Designing a small binder for an algal COX assembly protein

How does a small protein grip a surface that mixes positive charges with nearly bare helix? The site on this COX assembly mitochondrial protein from Chlamydomonadales has arginines, lysines, a histidine and tyrosines around a stretch rich in glycine and alanine. Our binder is an 87-residue helical miniprotein. All structures and binding outcomes here are computed predictions, and none has been measured in the laboratory.

Target: MGWWPWGTSSASKEATAKQTAKLERKCRHCRTGLAGCRKANVDDPGACKNLEIRLVACFAEGLCKPDADEHRRCYSSLYKTGLYKGVGHCGEYEERMKACLRKQKLYPFP

Starting binder: MEKTKEYLEKLIEIYEELKEELGEDTDLIKEIKELIKEVKKDIKFQEKDMFQMLPYSILYELEEIPSEKLKEIRDKAKKLIKEINKN

Predicted starting complex, target first:
């Protein structure tokens, strides 16, 4: 398996569509949870920040896996050591996930 | 403090009431069941926002369904969100 010619777009297209549909179902409650939070907190834009990051991470697990993996490692390391103080400690990895999703026109969320 | 265990117990109560009202075979109930199962696997690492996500999702999904029982469930979801915000 030293070489792999470029695959056919038909097979790649079907596999991508199936993965996208699965991801939309997996992340559906993150999406509706964020929507519910924003509807309840129209006068406090910071109130739903952590839920937004949760949705970002959910999509990134499927579409931006290296960035999502780094974020998960940072998050897990902080929690195991007791050094977790909130969102700011892993903020660079959060921004990387957002940038990757923005290139795919999925971020910012509606 | 072990607030996350209390939050999980209240989520499960909301889920069980919603399941009784909507039926175990509905897609919404199946999805919520899987989410609760996932939270249980890693409860020590869950942020409080995870315990707000599901109640907010329930409020959004059920917003316009007229039912006295569903209204009671929505009110429990709102109460849980407020409790989490106080801590």
């Amino acid at each position: 398996m030293g070489w792999w010619p470029w695959g056919t777009s038909s097979a790649s297209k079907e596999a991508t569509a199936k993965q996208t549909a699965k991801l939309e179902r997996k992340c559906r409650h993150c999406r509706t949870g964020l929507a519910g939070c924003r509807k309840a907190n129209v006068d406090d834009p910071g109130a739903c920040k952590n839920l937004e990051i949760r949705l970002v991470a959910c999509f990134a697990e499927g579409l931006c896996k290296p960035d999502a993996d780094e974020h998960r490692r940072c998050y897990s390391s902080l929690y195991k050591t007791g050094l977790y103080k909130g969102v700011g400690h892993c903020g660079e990895y959060e921004e990387r996930m957002k940038a990757c999703l923005r290139k795919q026109k999925l971020y910012p969320f509606p | 403090m072990e607030k996350t265990k209390e939050y999980l117990e209240k989520l499960i109560e909301i889920y069980e009431e919603l399941k009784e009202e909507l039926g175990e075979d509905t897609d919404l109930i199946k999805e919520i069941k899987e989410l609760i199962k996932e939270v249980k696997k890693d409860i020590k690492f869950q942020e409080k926002d995870m315990f707000q996500m599901l109640p907010y999702s329930i409020l959004y999904e059920l917003e316009e369904i007229p039912s006295e029982k569903l209204k009671e469930i929505r009110d429990k979801a709102k109460k849980l969100i407020k409790e989490i915000n106080k801590n």

Every substitution is in the binder. Each design is compared with the working design, the best so far, and replaces it only by ranking higher.

What happens with E47→K, M50→F, A77→L and I81→V? Loop residue E47 hydrogen-bonds to the target's Y75 and lies against Y75 and Y84, M50 touches the target's R54, and the other two have no steady target contact. The design ranks higher and becomes the working design. K47 keeps only the packing against Y75, F50 still meets R54, and L77 and V81 stay off the target. No single substitution can take the credit.

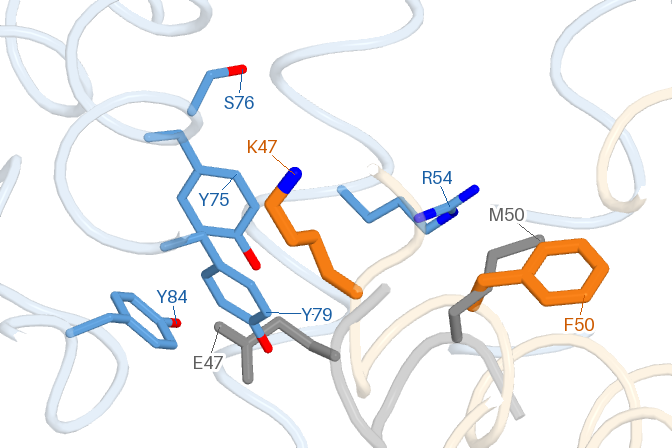
E47→K and M50→F near the target's R54, Y75 and Y79, with old side chains gray, new ones orange and target residues blue. In every panel, a dashed line is a polar contact in that particular model; the text counts only contacts that most of the models share.

How do E31→N, F45→W, Y60→A and E61→R fare? E31 and E61 form salt bridges with the target's R28, and E31 also bonds to its H29. F45 touches the target's K80, and Y60 covers its T32, A35, G36 and K39. This design ranks far lower, with no reliable placement on the target. Losing both acids and a broad ring, while adding a positive charge near R28, is a plausible cause.

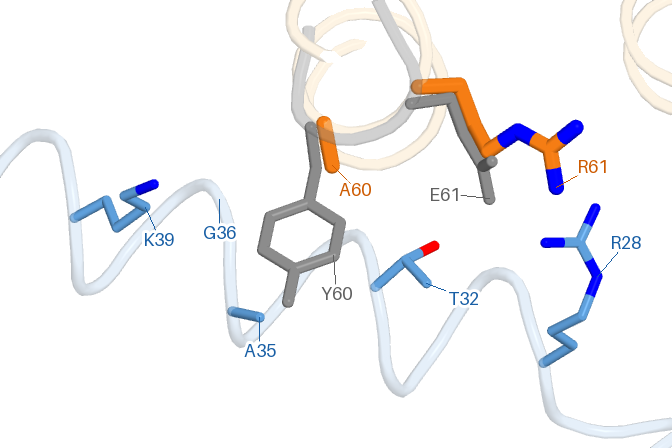
Y60→A and E61→R, overlaid on the earlier pose, with the target's R28, T32, G36 and K39.

What about E20→K, Q52→Y, S57→A and E64→D? Q52 rests on the target's L51, S57 hydrogen-bonds to its H29 and T32, and neither glutamate has a steady partner there. The ranking falls a long way, and the binding position becomes uncertain. Alanine lacks serine's hydroxyl, which may matter, though three other changes come with it.

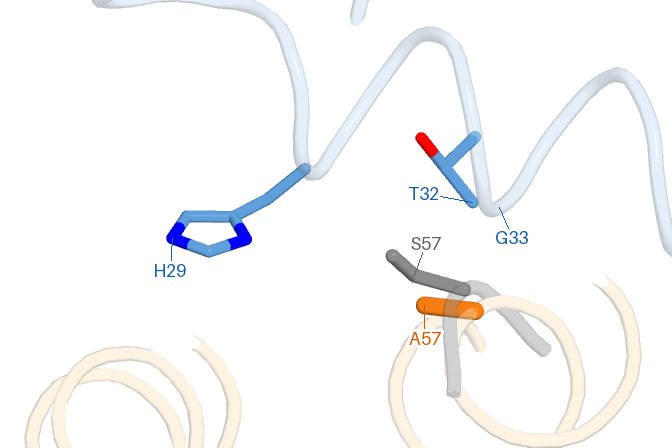
S57→A beside the target's H29, T32 and G33.

What comes of Q52→R with M53→E? Q52 touches the target's L51, while M53 lies against its H29, C30 and R54. The pair ranks much lower and yields no trustworthy complex. Two new charges sit side by side at the interface, and either could be responsible.

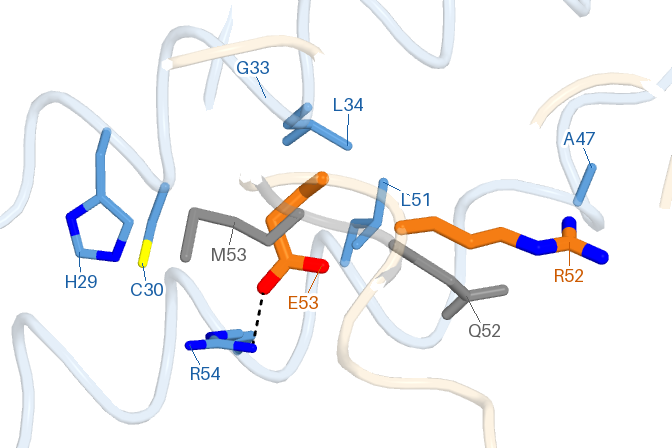
M53→E and Q52→R among the target's H29, C30, L51 and R54.

How does the binder respond to F50→A, M53→F, Y56→W and Y60→I? F50 and M53 share the target's R54. Y56 spans its G33, G36, C37 and L51 and hydrogen-bonds to its N41, with Y60 on the same target helix. The result ranks far lower, without a dependable pose. Glycines let a flat ring come close to a backbone, so reshaping both tyrosines may spoil a snug fit.

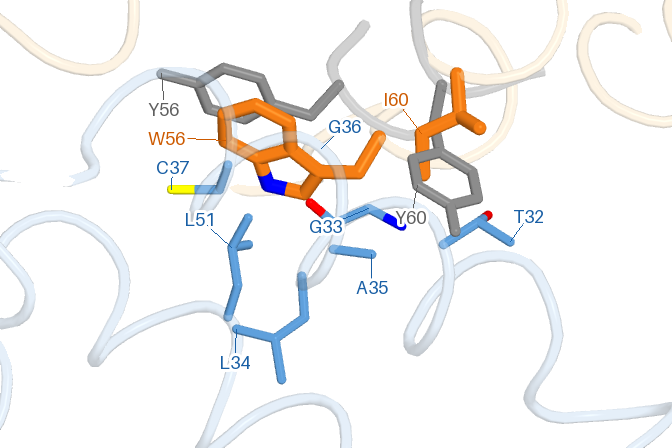
Y56→W and Y60→I, superimposed on the earlier pose, by the target's G33, A35, G36 and C37.

What does E2→D do alongside M53→E? E2 makes no lasting target contact, and M53 touches the target's H29, C30 and R54. Again the design ranks far lower. Yet E53 is modelled with a hydrogen bond to H29 and a salt bridge to R54, while the binder's D49 loses its own bridge to R54 and Q52 leaves the target's L51. The new acid may just be trading one pairing for another.

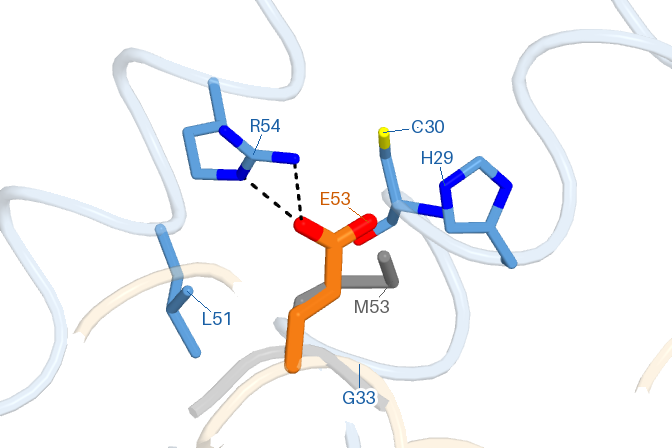
M53→E with the target's H29, C30 and R54.

And M53→E alone, replacing the methionine that lies on the target's H29, C30 and R54? It too ranks far lower, and no convincing pose emerges. This substitution is therefore enough to cause a drop in the present working design. Perhaps, with the helix as it stands, glutamate cannot repay the cost of shedding its water.

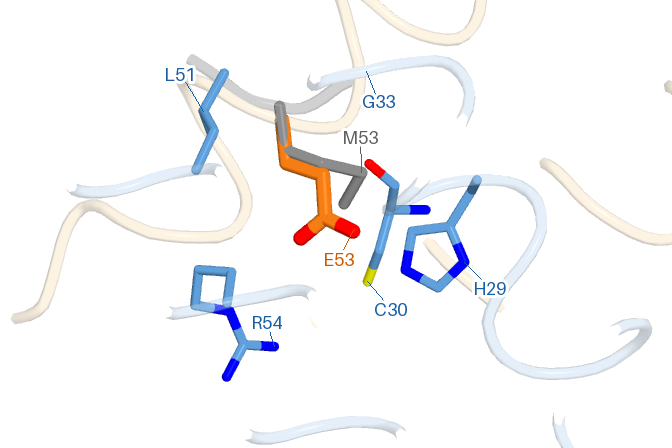
M53→E on its own, near the target's H29, G33, L51 and R54.

Where do K47→A, M53→F, Y56→F and Y60→I lead? K47 leans on the target's Y75, M53 on its H29, C30 and R54, and both tyrosines on its glycine-bearing helix. The design ranks well below the working design and cannot be placed with confidence. F56 lacks the hydroxyl that reached the target's N41, but the shared M53→F and Y60→I could equally explain this fall and the earlier one.

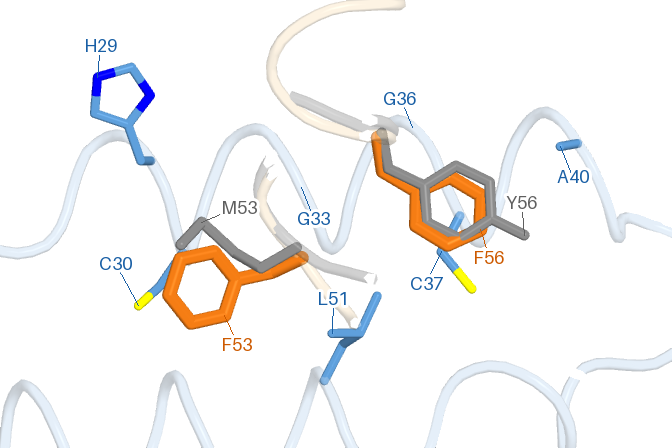
Y56→F and M53→F facing the target's H29, G33, G36 and C37.

What is the effect of F45→V, K47→A, F50→Y and S57→N? The old residues touch the target's K80, Y75, R54, and H29 and T32, respectively. A steep drop in rank follows, with the pose left in doubt. Asparagine can hydrogen-bond but may be too large for serine's place, and two other substitutions shorten contacting side chains.

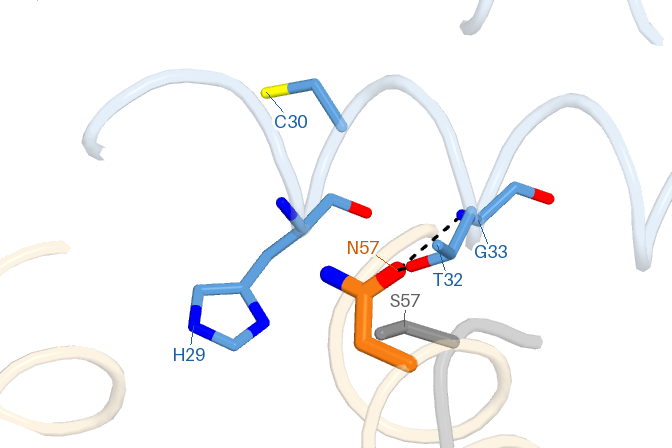
S57→N next to the target's H29, C30, T32 and G33.

How about K47→Y with S57→T? K47 lies on the target's Y75, and S57 bonds to its H29 and T32. This pair ranks far lower, and its placement is unreliable. Threonine keeps the hydroxyl but adds a methyl branch that might crowd the site. All three replacements of S57 accompany large drops, although none is tested alone.

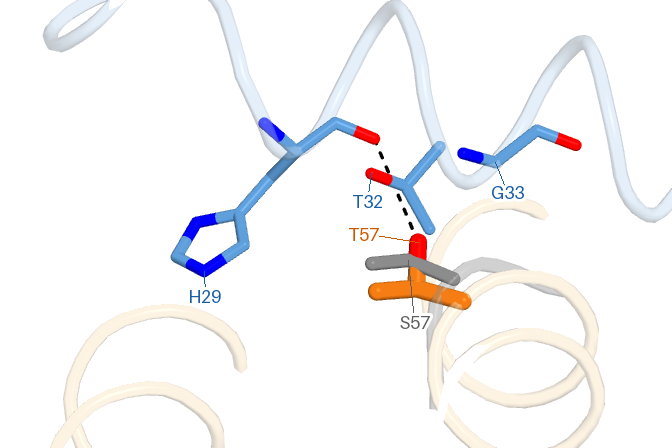
S57→T against the target's H29, T32 and G33.

What does Q52→R do by itself, where glutamine touches the target's L51? It ranks much lower, leaving no credible pose. An extra positive charge near the target's R54 may be unwelcome in this version of the interface, but there are no dependable contacts to confirm that.

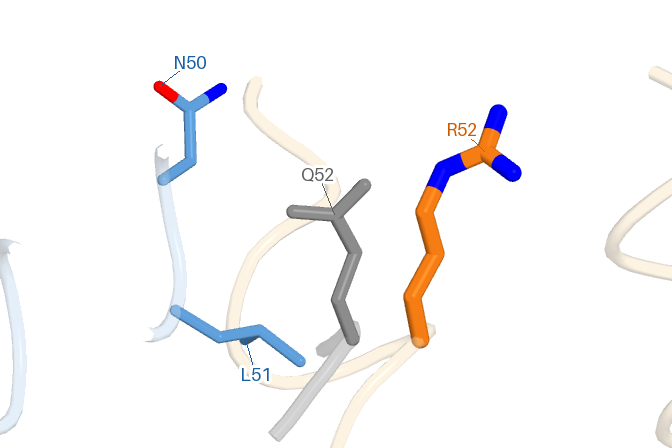
Q52→R near the target's N50 and L51.

What happens when M53→E is paired with P55→A? M53 contacts the target's H29, C30 and R54, while P55, in the same binder helix, has no steady target contact. The design ranks higher, and both substitutions enter the working design. E53 hydrogen-bonds to H29, forms a salt bridge with R54 and lies against C30 and L51. The binder's D49 and Q52 gain hydrogen bonds to the target's N50, and Y56 reaches its A40, though E31 lets go of H29.

Since M53→E alone ranks far lower, P55→A makes the difference here, even though A55 stays off the target. Proline lacks the backbone NH that a helix uses for hydrogen bonding, so alanine may let the helix settle and present E53 more favorably. P55→A is not tested without E53.

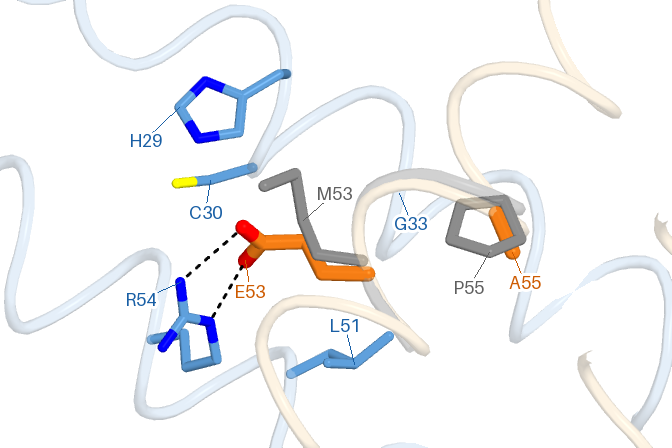
M53→E and P55→A with the target's H29, C30, L51 and R54.

How do F50→M and Q52→R fare on this background? F50 now only grazes the target's R54, and Q52 hydrogen-bonds to its N50. The ranking is about level, so neither is kept. M50 lies against R54, and R52 bonds to the backbone of the target's A47. Arginine's earlier penalty thus seems to depend on context, with E53, A55 or M50 possibly offsetting it.

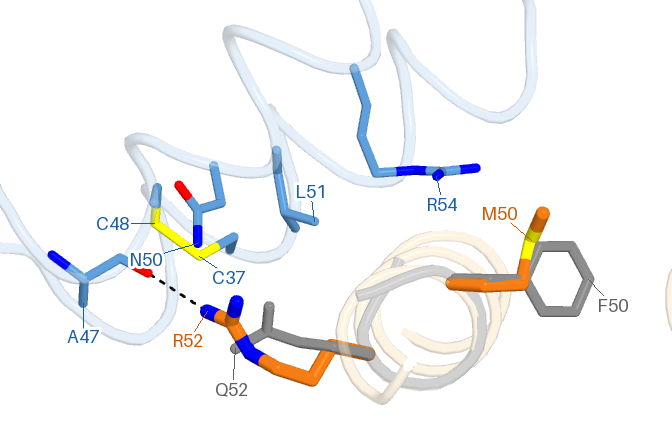
Q52→R and F50→M by the target's A47, N50, L51 and R54.

What about I43→L, at a position with no steady target contact? The rank is essentially unchanged, and I43 stays. Leucine does not engage the target either, and the two similar side chains probably serve the fold equally.

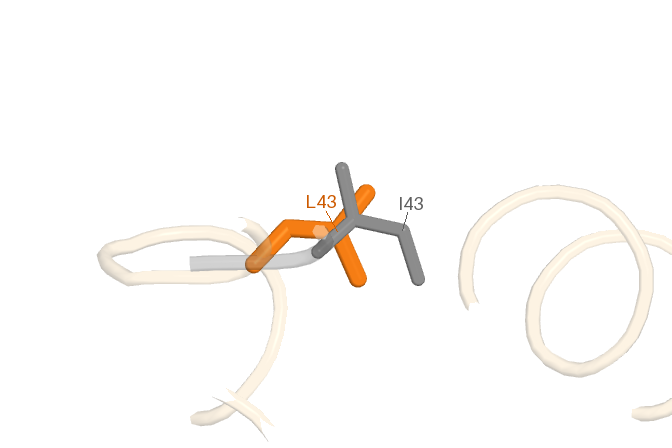
I43→L, with no target residue close enough to draw.

What does F50→I do, replacing a ring that only brushes the target's R54? It ranks higher and is carried forward. I50 packs against R54, and its compact, branched shape may suit arginine's hydrocarbon stem. Contact alone cannot be the whole explanation, because M50 also makes it in a design that ranks level.

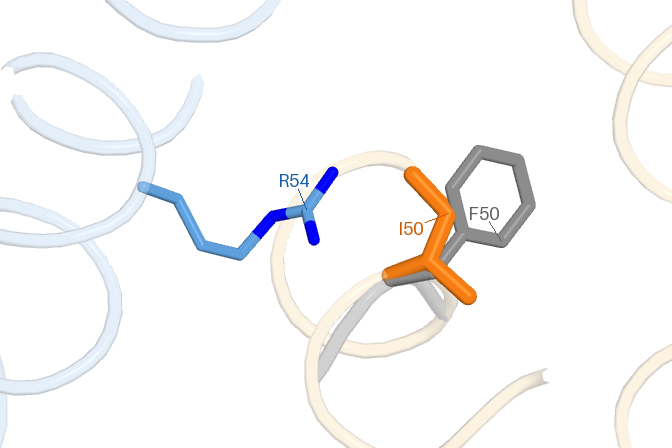
F50→I beside the target's R54.

What follows from K47→F, D49→T, Q52→N and E53→L? K47 now bonds to the backbone of the target's Y75 and lies on Y75 and Y79. D49 also bonds to Y75, Q52 skims the target's L51, and E53 engages its H29, C30 and R54. The design ranks far lower. F47 loses steady contact, T49 and N52 make only glancing ones, and L53 keeps just C30. The binder's E31 and F45 gain hydrogen bonds, but these apparently cannot replace the lost polar network.

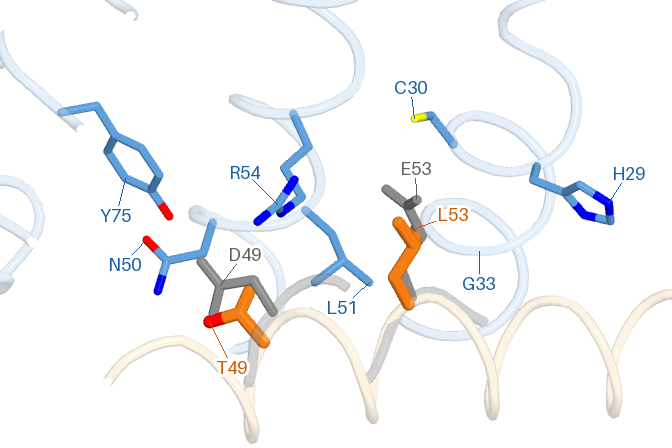
E53→L and D49→T among the target's H29, C30, R54 and Y75.

How does E63→D compare, when E63 both lies against the target's K39 and forms a salt bridge with it? It ranks about the same, and E63 is retained. The shorter D63 loses the packing but keeps the bridge, suggesting that charge matters more than length here.

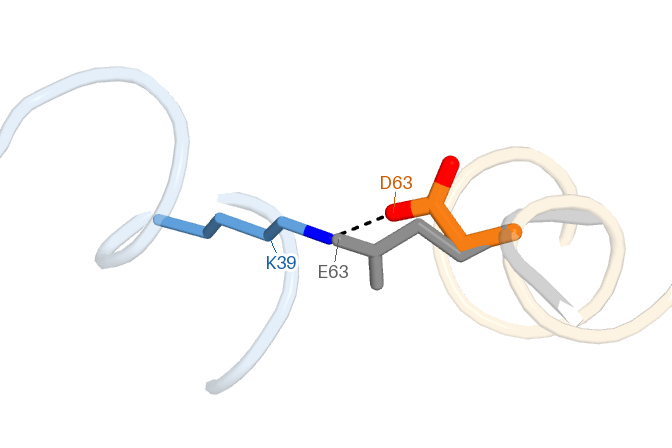
E63→D with the target's K39.

The best design overall carries E47→K, M50→I, M53→E, P55→A, A77→L and I81→V. It ranks far higher than the start, and its interface is predicted with confidence.

Final binder: MEKTKEYLEKLIEIYEELKEELGEDTDLIKEIKELIKEVKKDIKFQKKDIFQELAYSILYELEEIPSEKLKEIRDKLKKLVKEINKN

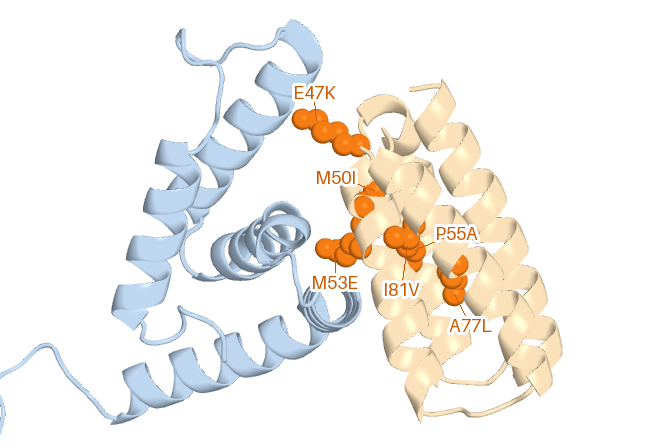
The final complex, with the target pale blue, the binder pale orange and side chains that differ from the start as orange spheres.

The predictions favor a binder whose third helix carries most of the interface. Tyrosines at binder positions 56 and 60 lie over the target's stretch from T32 to A40, with Y56 bonding to its N41, and a small serine at 57 bonds to its T32. Acids at 31 and 61 meet the target's R28, and either acid at 63 serves its K39. The binder's L35 and L54 rest on the target's H29, while K47 and D49 hold its Y75. These preferences rest mostly on contacts and grouped substitutions.

The more direct comparisons favor isoleucine over phenylalanine at binder position 50, against the target's R54, and glutamate at 53, linking its H29 and R54, provided alanine replaces proline at 55. They argue against E53 with that proline still present, and offer no gain from arginine at 52. Designs that replace S57, reshape the tyrosines or remove the acids facing the target's R28 all rank far lower, so those changes are best avoided until examined singly.